Substitutions in an antibody Fv directed at a stress-response A/B barrel protein

The target is a stress-response A/B barrel domain-containing protein from Imperialibacter, and the sequence used may represent a single domain of it. The site is a helical stretch near the C-terminus, together with neighbouring loop and strand residues. No experiment lies behind this account, in which every structure and every verdict on binding is computed.

The target sequence is MDSQRRSFLKKGTGLLGLLGLGTYSFAKTKTMKDSSVNFYHVVYFWLKDPSEANKKTFLSHVKEYTGSIDVIKERFIGTPADTNRPVIDNTYTFSIVLAFDSKKDQDAYQEHPVHLAFVEKAQHMWSKVQVYDSVKV

The starting Fv is VH: EVQLLESGGGLVQPGGSLRLSCAASGFPFKYYTMNWVRQAPGKGLEWVSSILGLDGDTYYADSLKGRFTISRDNSKNTLYLQMNSLRAEDTAVYYCARFYQNALDIWGQGTLVTVSS VL: QSVLTQPPSASGTPGQRVTISCTGTSSNIGGGNAVSWYQQLPGTAPKLLIYGDDQRPSGVPNRFSGSKSGTSASLAISGLRSEDFADYYCGTWDNSGNRAVFGGGTRLEIK

Co-folded model of the target and the binder:
Amino acid sequence: MDSQRRSFLKKGTGLLGLLGLGTYSFAKTKTMKDSSVNFYHVVYFWLKDPSEANKKTFLSHVKEYTGSIDVIKERFIGTPADTNRPVIDNTYTFSIVLAFDSKKDQDAYQEHPVHLAFVEKAQHMWSKVQVYDSVKV
Amino acid sequence: EVQLLESGGGLVQPGGSLRLSCAASGFPFKYYTMNWVRQAPGKGLEWVSSILGLDGDTYYADSLKGRFTISRDNSKNTLYLQMNSLRAEDTAVYYCARFYQNALDIWGQGTLVTVSS
Amino acid sequence: QSVLTQPPSASGTPGQRVTISCTGTSSNIGGGNAVSWYQQLPGTAPKLLIYGDDQRPSGVPNRFSGSKSGTSASLAISGLRSEDFADYYCGTWDNSGNRAVFGGGTRLEIK
């Protein structure tokens, strides 16, 4: 039963990076292959009280807002991996990677009503945010 | 250009009332928490009140609750502070400030309120 | 009295580095709340210098820097200039009072 479903559509192997591991719908990301992602907006959040309840609430806010902004071509939402080399900072609570076609689309994201509403609702929950914006070489 | 412009300050007797306004421009006002902060002559900054943009929830400094009322009109991009039962210690410059990413990132120039006989 | 404690004054000469401390409690700085810093030039409104403990807004020179450790925060100003003569305030949220709080301010003199 399960074996026949996993066969040929595993062609979406490259789609696992931003959406985590497992089976993906690649309708959204496959239309992306005709648009060159040129801008990554990488964000790390430190919650001021990272209880399980607060983590659940914050994660639901992040999933809601990032799922509602169509200039975001790809998203990854994560927690610190179980790695501990000296160069690793694993003290953050959540990581978010958002892919855009350009800086222009990232600027539109920053002013997007859904993003602004998220910031107002959730900013009391974090103590620190670290952002790395990068462009494709 | 993002701007905040306070008005409505002036001289008022103890026990009197005054309504301050803050006109906002250059940003989508209704998505931002807004604040009043005051500064007595020669003294430091004191937070007065906040009001959320979307939910409209309000918060007040403990010592001022019940005498002051913060409000907003999102259709006019305007923040208000109704001050009642004024006392000499309420004499201060009152600033309007925008709250974004856990800080007051934009400030108005302030309006002076003087409470004196 | 102010919940956050700052020295009332600090001084330095042009080109030097100065630090301004902000000491809080476990209910504010020590409770994981972000610290912000404000500059108030004589006769003007406050201006945001530092947010999120150590982040600079656009247009703030990199000679201004912030840090936080335990229940305390610090503003450092390097390469002092005569235009840095101002009052400096730290600010954060206080969990126990459920309110915003500021330090008492530090008057920085440039000699």
């Amino acid at each position: 039963m399960d074996s026949q479903r996993r066969s040929f559509l595993k062609k979406g192997t490259g789609l696992l990076g931003l959406l985590g591991l497992g089976t993906y719908s690649f309708a959204k990301t496959k239309t992306m292959k005709d648009s060159s992602v040129n801008f990554y907006h990488v964000v790390y959040f430190w919650l001021k009280d990272p209880s399980e309840a607060n983590k659940k609430t914050f994660l639901s806010h992040v999933k809601e807002y990032t799922g509602s902004i169509d200039v975001i071509k790809e998203r990854f939402i994560g927690t610190p991996a179980d790695t501990n080399r000296p160069v690793i900072d694993n003290t953050y609570t959540f990581s978010i990677v958002l892919a855009f076609d350009s800086k222009k689309d990232q600027d539109a994201y920053q002013e997007h009503p859904v993003h602004l509403a998220f910031v107002e609702k959730a900013q009391h929950m974090w103590s620190k945010v670290q952002v790395y914006d990068s462009v494709k070489v | 250009e993002v701007q905040l412009l306070e008005s409505g300050g002036g001289l008022v007797q103890p026990g009197g009332s005054l309504r301050l306004s803050c006109a906002a421009s250059g940003f989508p006002f209704k998505y931002y928490t807004m604040n009043w902060v005051r500064q007595a002559p020669g003294k430091g900054l004191e937070w007065v009140s906040s009001i959320l943009g979307l939910d409209g929830d309000t918060y007040y400094a403990d010592s001022l609750k019940g005498r002051f009322t913060i409000s907003r009109d999102n259709s006019k991009n305007t923040l208000y502070l109704q001050m009642n039962s004024l006392r000499a210690e309420d004499t201060a410059v009152y600033y309007c400030a925008r709250f974004y990413q856990n800080a007051l990132d934009i400030w108005g120039q302030g309006t002076l309120v003087t409470v004196s006989s | 009295q102010s919940v956050l404690t700052q020295p009332p004054s600090a001084s330095g000469t042009p080109g030097q580095r100065v630090t301004i401390s902000c000491t809080g409690t476990s209910s504010n700085i020590g409770g994981g709340n972000a610290v912000s810093w404000y500059q108030q030039l004589p006769g003007t409104a406050p201006k945001l210098l530092i947010y999120g403990d150590d982040q600079r807004p656009s247009g703030v020179p990199n000679r201004f820097s912030g840090s936080k450790s335990g229940t305390s925060a610090s503003l450092a100003i390097s390469g002092l200039r005569s235009e840095d003569f101002a009052d400096y305030y730290c600010g954060t949220w206080d969990n126990s009072g459920n309110r915003a709080v500021f330090g008492g301010g530090t008057r920085l003199e440039i000699k």

Numbering runs sequentially along each chain and follows no antibody scheme. In the starting design, heavy Tyr31 and Tyr32 rest against target Leu116, while heavy Thr33 and the backbone at heavy Gly53 and Leu54 hydrogen-bond to target Glu120. CDR-H3 lies along target Val119 and Gln123, and light Asn33 hydrogen-bonds to target Lys48. This design is the current lead at the outset.

The first mutant combines heavy Y31H and G53Y with light G31D and A34L, and its predicted binding is greatly reduced. It has no reliable pose. Heavy Tyr31 covers target Pro113 and Leu116 in the lead, and histidine offers a smaller, more polar surface. A tyrosine at heavy 53 may crowd the backbone's approach to target Glu120. The original light residues only graze the target, but no single substitution can be blamed.

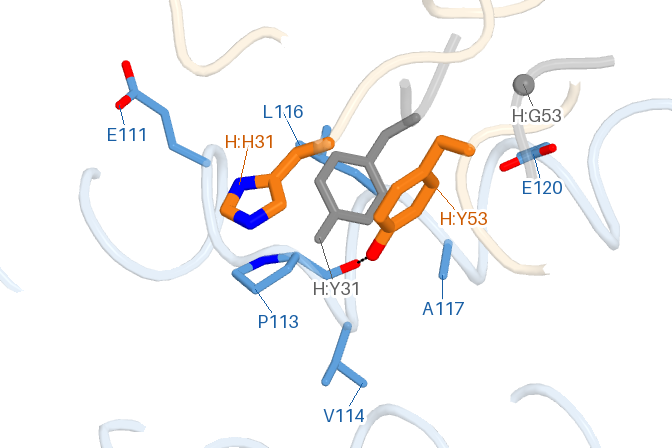
Heavy Y31H and G53Y near target Pro113, Leu116 and Glu120, with old side chains in gray, new ones in orange and target residues in blue. Here and below, any dashes link polar atoms that lie close in one sampled model; the discussion ignores those that don't recur across predictions.

Heavy T33N with light G31Y also ranks far lower, again without a dependable pose. Heavy Thr33 binds target Glu120 through both backbone and hydroxyl, a geometry that asparagine may not reproduce. The light substitution could also contribute, since it puts a large ring where glycine just reaches target Lys48.

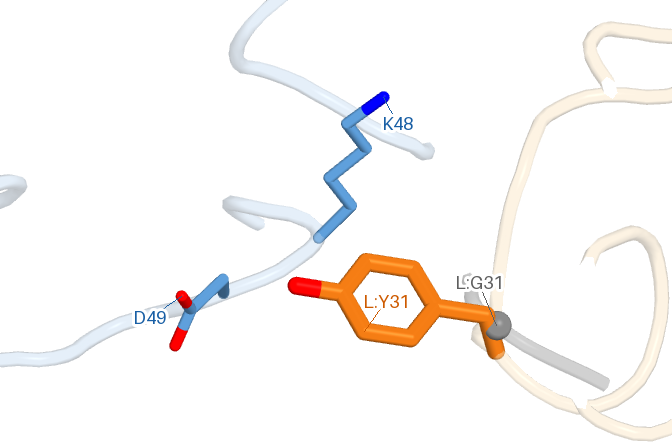
Light G31Y, overlaid on the lead's pose, near target Lys48 and Asp49.

A mutant carrying heavy Y31W and G53F with light G32E and D53S is much less likely to bind, by the model. No convincing complex forms. The light positions are marginal contacts near target Ser127, whereas both heavy substitutions add bulk against the helix. This second ring at heavy 53 is consistent with a need for glycine beside target Glu120, though it does not prove one.

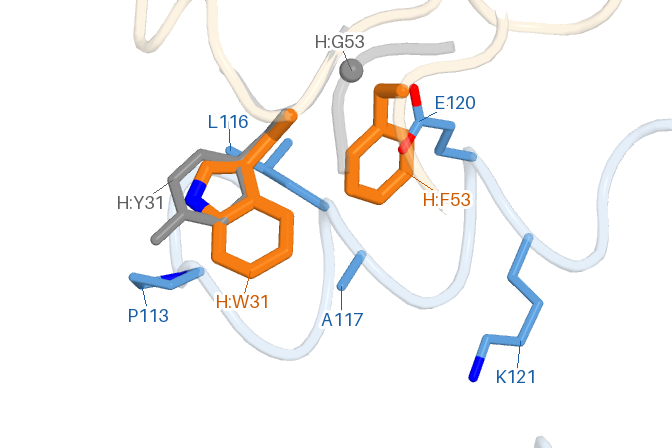
Heavy Y31W and G53F, superposed on the lead's pose, with target Pro113, Leu116, Ala117 and Glu120.

With heavy T33D, Y100R and Q101W and light Q55R, predicted affinity is far lower. The model cannot place this Fv with confidence. Aspartate at heavy 33 would set a negative charge against target Glu120 in place of a hydrogen-bond donor, and arginine would replace the ring lying on target Val119. Either could mask the effects of the other substitutions.

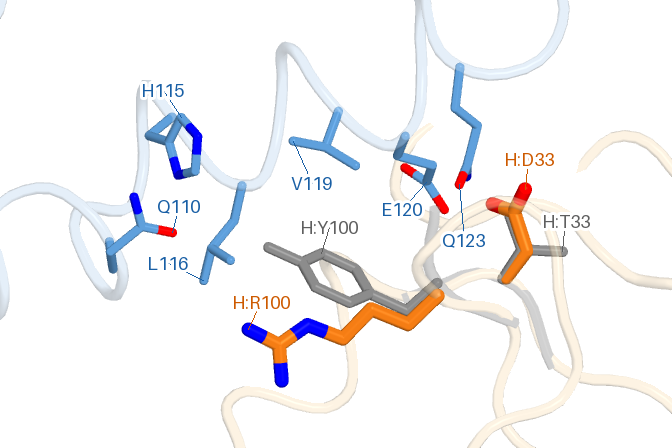
Heavy Y100R and T33D, placed on the lead's pose, near target Leu116, Val119, Glu120 and Gln123.

Light D54E alone gives a much poorer predicted binder, with no trustworthy pose. The aspartate makes only glancing contact with target Lys128, and glutamate keeps its charge while adding one methylene. The contacts do not explain so large an effect.

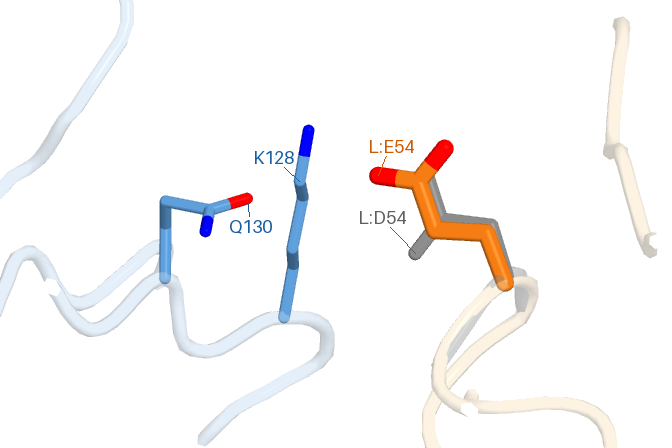
Light D54E, overlaid on the lead's pose, beside target Lys128 and Gln130.

Heavy A103I improves predicted binding, and this mutant becomes the current lead. Neither alanine nor isoleucine makes lasting contact with the target. The pose shifts, however, bringing heavy Pro28 and Tyr100 onto target Leu116 and heavy Leu54 against target Glu120. The larger, branched side chain probably acts indirectly, perhaps by changing how CDR-H3 sits within the Fv.

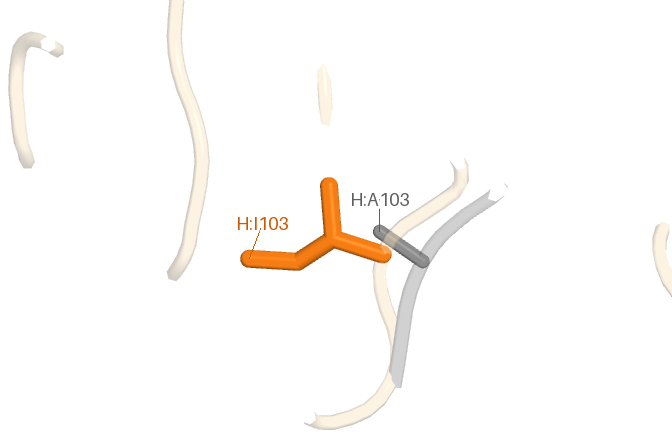
Heavy A103I, with no target residue near enough to be drawn.

Adding heavy P28I, F99L and N102R and light G32A produces a mutant that ranks far below the new lead. Heavy Ile28 keeps the proline's contact with target Leu116 but not with Glu111, and heavy Leu99 scarcely reaches target Gln123, on which the phenylalanine rests. Heavy Arg102 retains some of the asparagine's hydrogen bonds but brings its positive charge close to target Lys48. In the shifted pose, heavy Tyr100 also leaves target Leu116. Repulsion and poorer packing plausibly outweigh the new contacts, such as heavy Tyr31 on target Ala117.

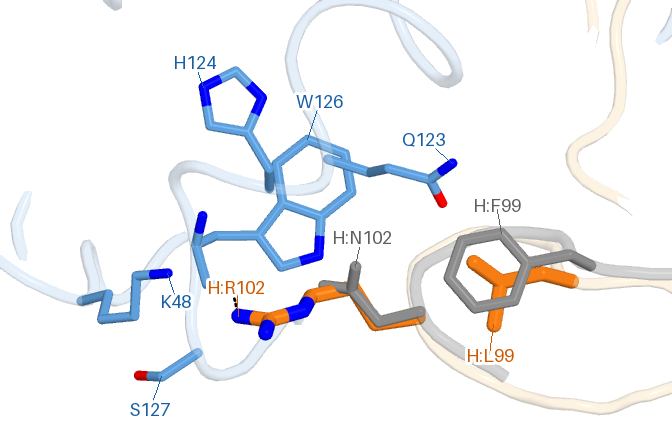
Heavy N102R and F99L among target Lys48, Gln123, His124 and Trp126.

Predicted affinity is lower for heavy L54V with Y100N. Valine keeps the backbone hydrogen bond to target Glu120 but loses the leucine's packing on Ala117 and Glu120. Asparagine gives up the tyrosine's contacts with target Leu116 and Val119. The pose moves and other contacts are traded, but both smaller side chains cover less of the helix, which probably accounts for the decline.

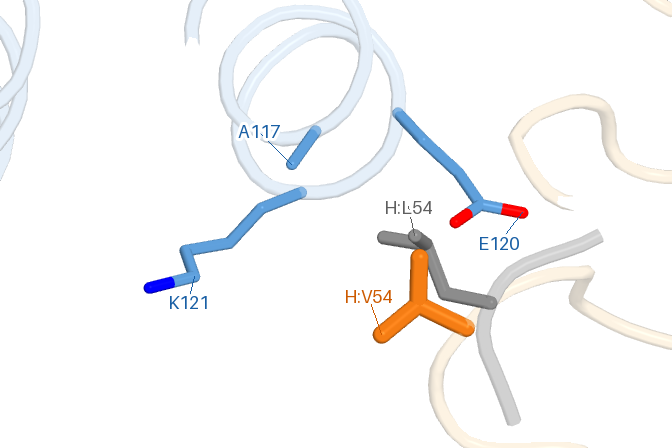
Heavy L54V beside target Ala117, Glu120 and Lys121.

The mutant with heavy P28R, Y100H and Q101W and light N95D is more likely to bind, by the model, and replaces the current lead. Heavy Trp101 keeps the glutamine's backbone hydrogen bond to target Gln123 and extends its packing from Trp126 to Phe45, Val119 and Val129, a hydrophobic patch well suited to an indole ring. Heavy Arg28 hydrogen-bonds to the backbone of target Glu111 and lies across Pro113 and Leu116. Light Asp95 turns a faint contact with target Lys48 into a salt bridge. Heavy His100 stays on target Val119 but leaves Leu116, and the shifted pose costs the hydrogen bond from light Gln55 to target Gln130. The gain belongs to the set as a whole, although it shows that Q101W, present in an earlier unfavourable combination, can be accommodated.

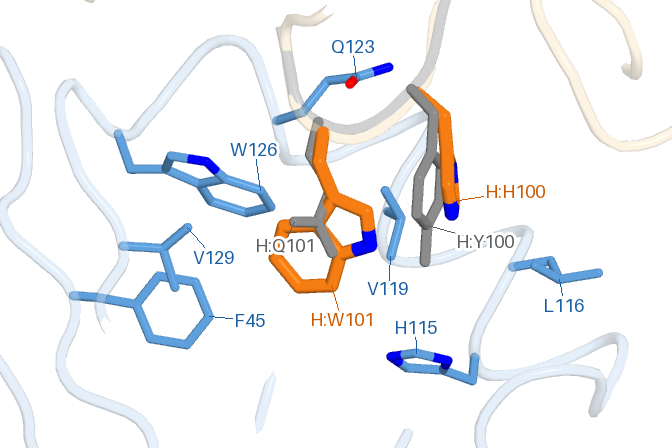
Heavy Q101W and Y100H with target Phe45, Leu116, Val119, Trp126 and Val129.

On this background, heavy Y32D sharply reduces predicted binding, and no credible pose remains. The tyrosine ring rests on target Leu116. Aspartate removes that surface and adds a negative charge near target Glu111 and Glu120, so lost packing and repulsion are both likely causes.

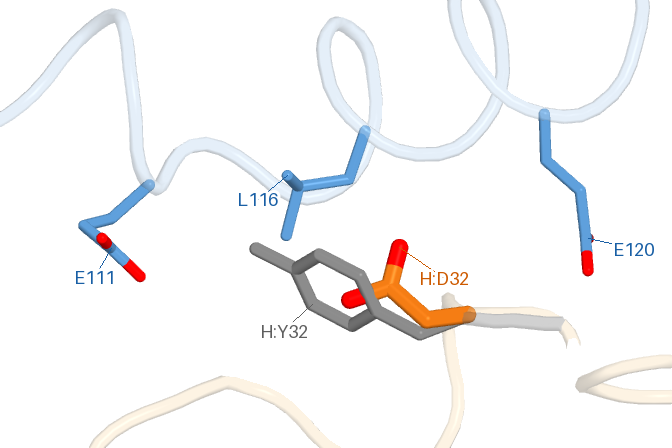
Heavy Y32D, superposed on the lead's pose, near target Glu111, Leu116 and Glu120.

Heavy R28M with T33K makes a far poorer predicted binder, for which the model settles on no pose. Methionine cannot supply the arginine's hydrogen bond to the backbone of target Glu111. Lysine complements target Glu120 in charge but may be too long for the space threonine occupies. Every replacement of heavy Thr33 accompanies a large decline, though none is tested alone.

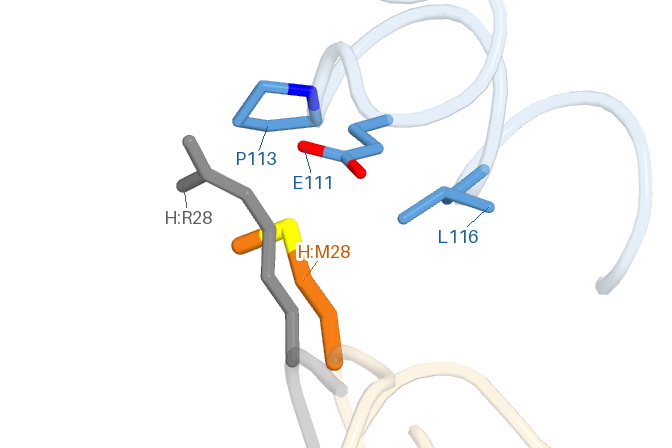
Heavy R28M beside target Glu111, Pro113 and Leu116.

The more conservative pair heavy R28K and H100F ranks lower than the current lead. Lysine preserves the hydrogen bond to target Glu111 and the contact with Leu116, but loses Pro113. Phenylalanine adds target Leu116 to the histidine's contact with Val119. The flat guanidinium of arginine may fit this end of the helix better, or histidine may be preferred for reasons the contacts do not show.

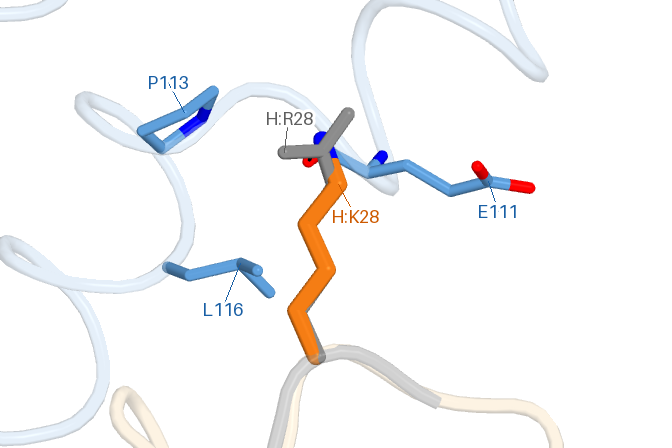
Heavy R28K near target Glu111, Pro113 and Leu116.

For heavy F99S, predicted affinity is much lower and the pose becomes unreliable. Serine is too small to replace the ring that lies against target Gln123. Together with the weak contact made earlier by leucine, this suggests that the position needs a large aromatic side chain, which may also brace CDR-H3.

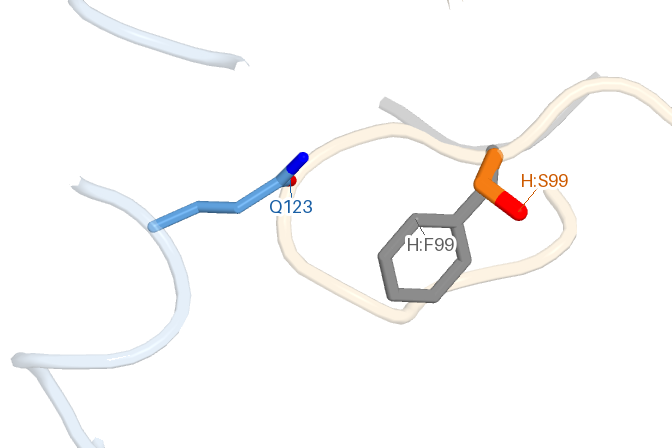
Heavy F99S, placed on the lead's pose, with target Gln123.

Light A34P with A100S is a better predicted binder and takes over as the current lead. Proline brushes target Trp126 as well as Ser127, which the alanine already grazes, while light 100 makes no sustained contact in either form. Heavy Asn102 loses its hydrogen bond to the backbone of target Trp126. The contacts do not account for the gain, although proline might stiffen CDR-L1.

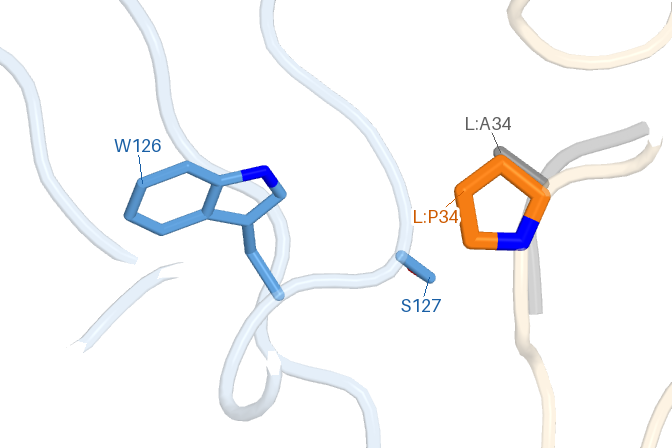
Light A34P next to target Trp126 and Ser127.

This mutant is the best overall, ranking far above the starting design with a confidently predicted interface. It carries heavy P28R, Y100H, Q101W and A103I and light A34P, N95D and A100S.

Its sequence is VH: EVQLLESGGGLVQPGGSLRLSCAASGFRFKYYTMNWVRQAPGKGLEWVSSILGLDGDTYYADSLKGRFTISRDNSKNTLYLQMNSLRAEDTAVYYCARFHWNILDIWGQGTLVTVSS VL: QSVLTQPPSASGTPGQRVTISCTGTSSNIGGGNPVSWYQQLPGTAPKLLIYGDDQRPSGVPNRFSGSKSGTSASLAISGLRSEDFADYYCGTWDDSGNRSVFGGGTRLEIK

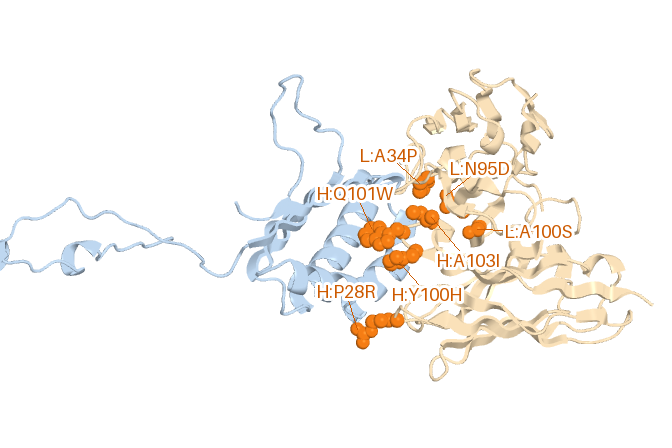
The final complex, with the target in pale blue, the Fv in pale orange and side chains that differ from the start as orange spheres.

The predictions favor a binder that covers the helix with large side chains and anchors it with closely fitted hydrogen bonds. Target Pro113 and Leu116 take the rings of heavy Tyr31 and Tyr32, with heavy Arg28 reaching the Glu111 backbone. Target Glu120 is best served by heavy Thr33 and the backbone at heavy Gly53 and Leu54. Target Gln123 and His124 pair with aromatic heavy Phe99 and neutral, polar heavy Asn102, and light Trp93 also rests on His124. The patch around target Phe45, Val119, Trp126 and Val129 suits heavy Trp101, flanked by heavy His100, while target Lys48 suits the acidic light Asp95. Away from these contacts, the model prefers isoleucine at heavy 103 and aspartate at light 54.

The clearest changes to avoid are an acid at heavy 32, a small side chain at heavy 99 and glutamate at light 54. On the weaker evidence of combined substitutions, the predictions also disfavor replacing heavy Thr33, adding bulk at heavy 53, trimming the side chains that cover the helix and placing a positive charge beside target Lys48.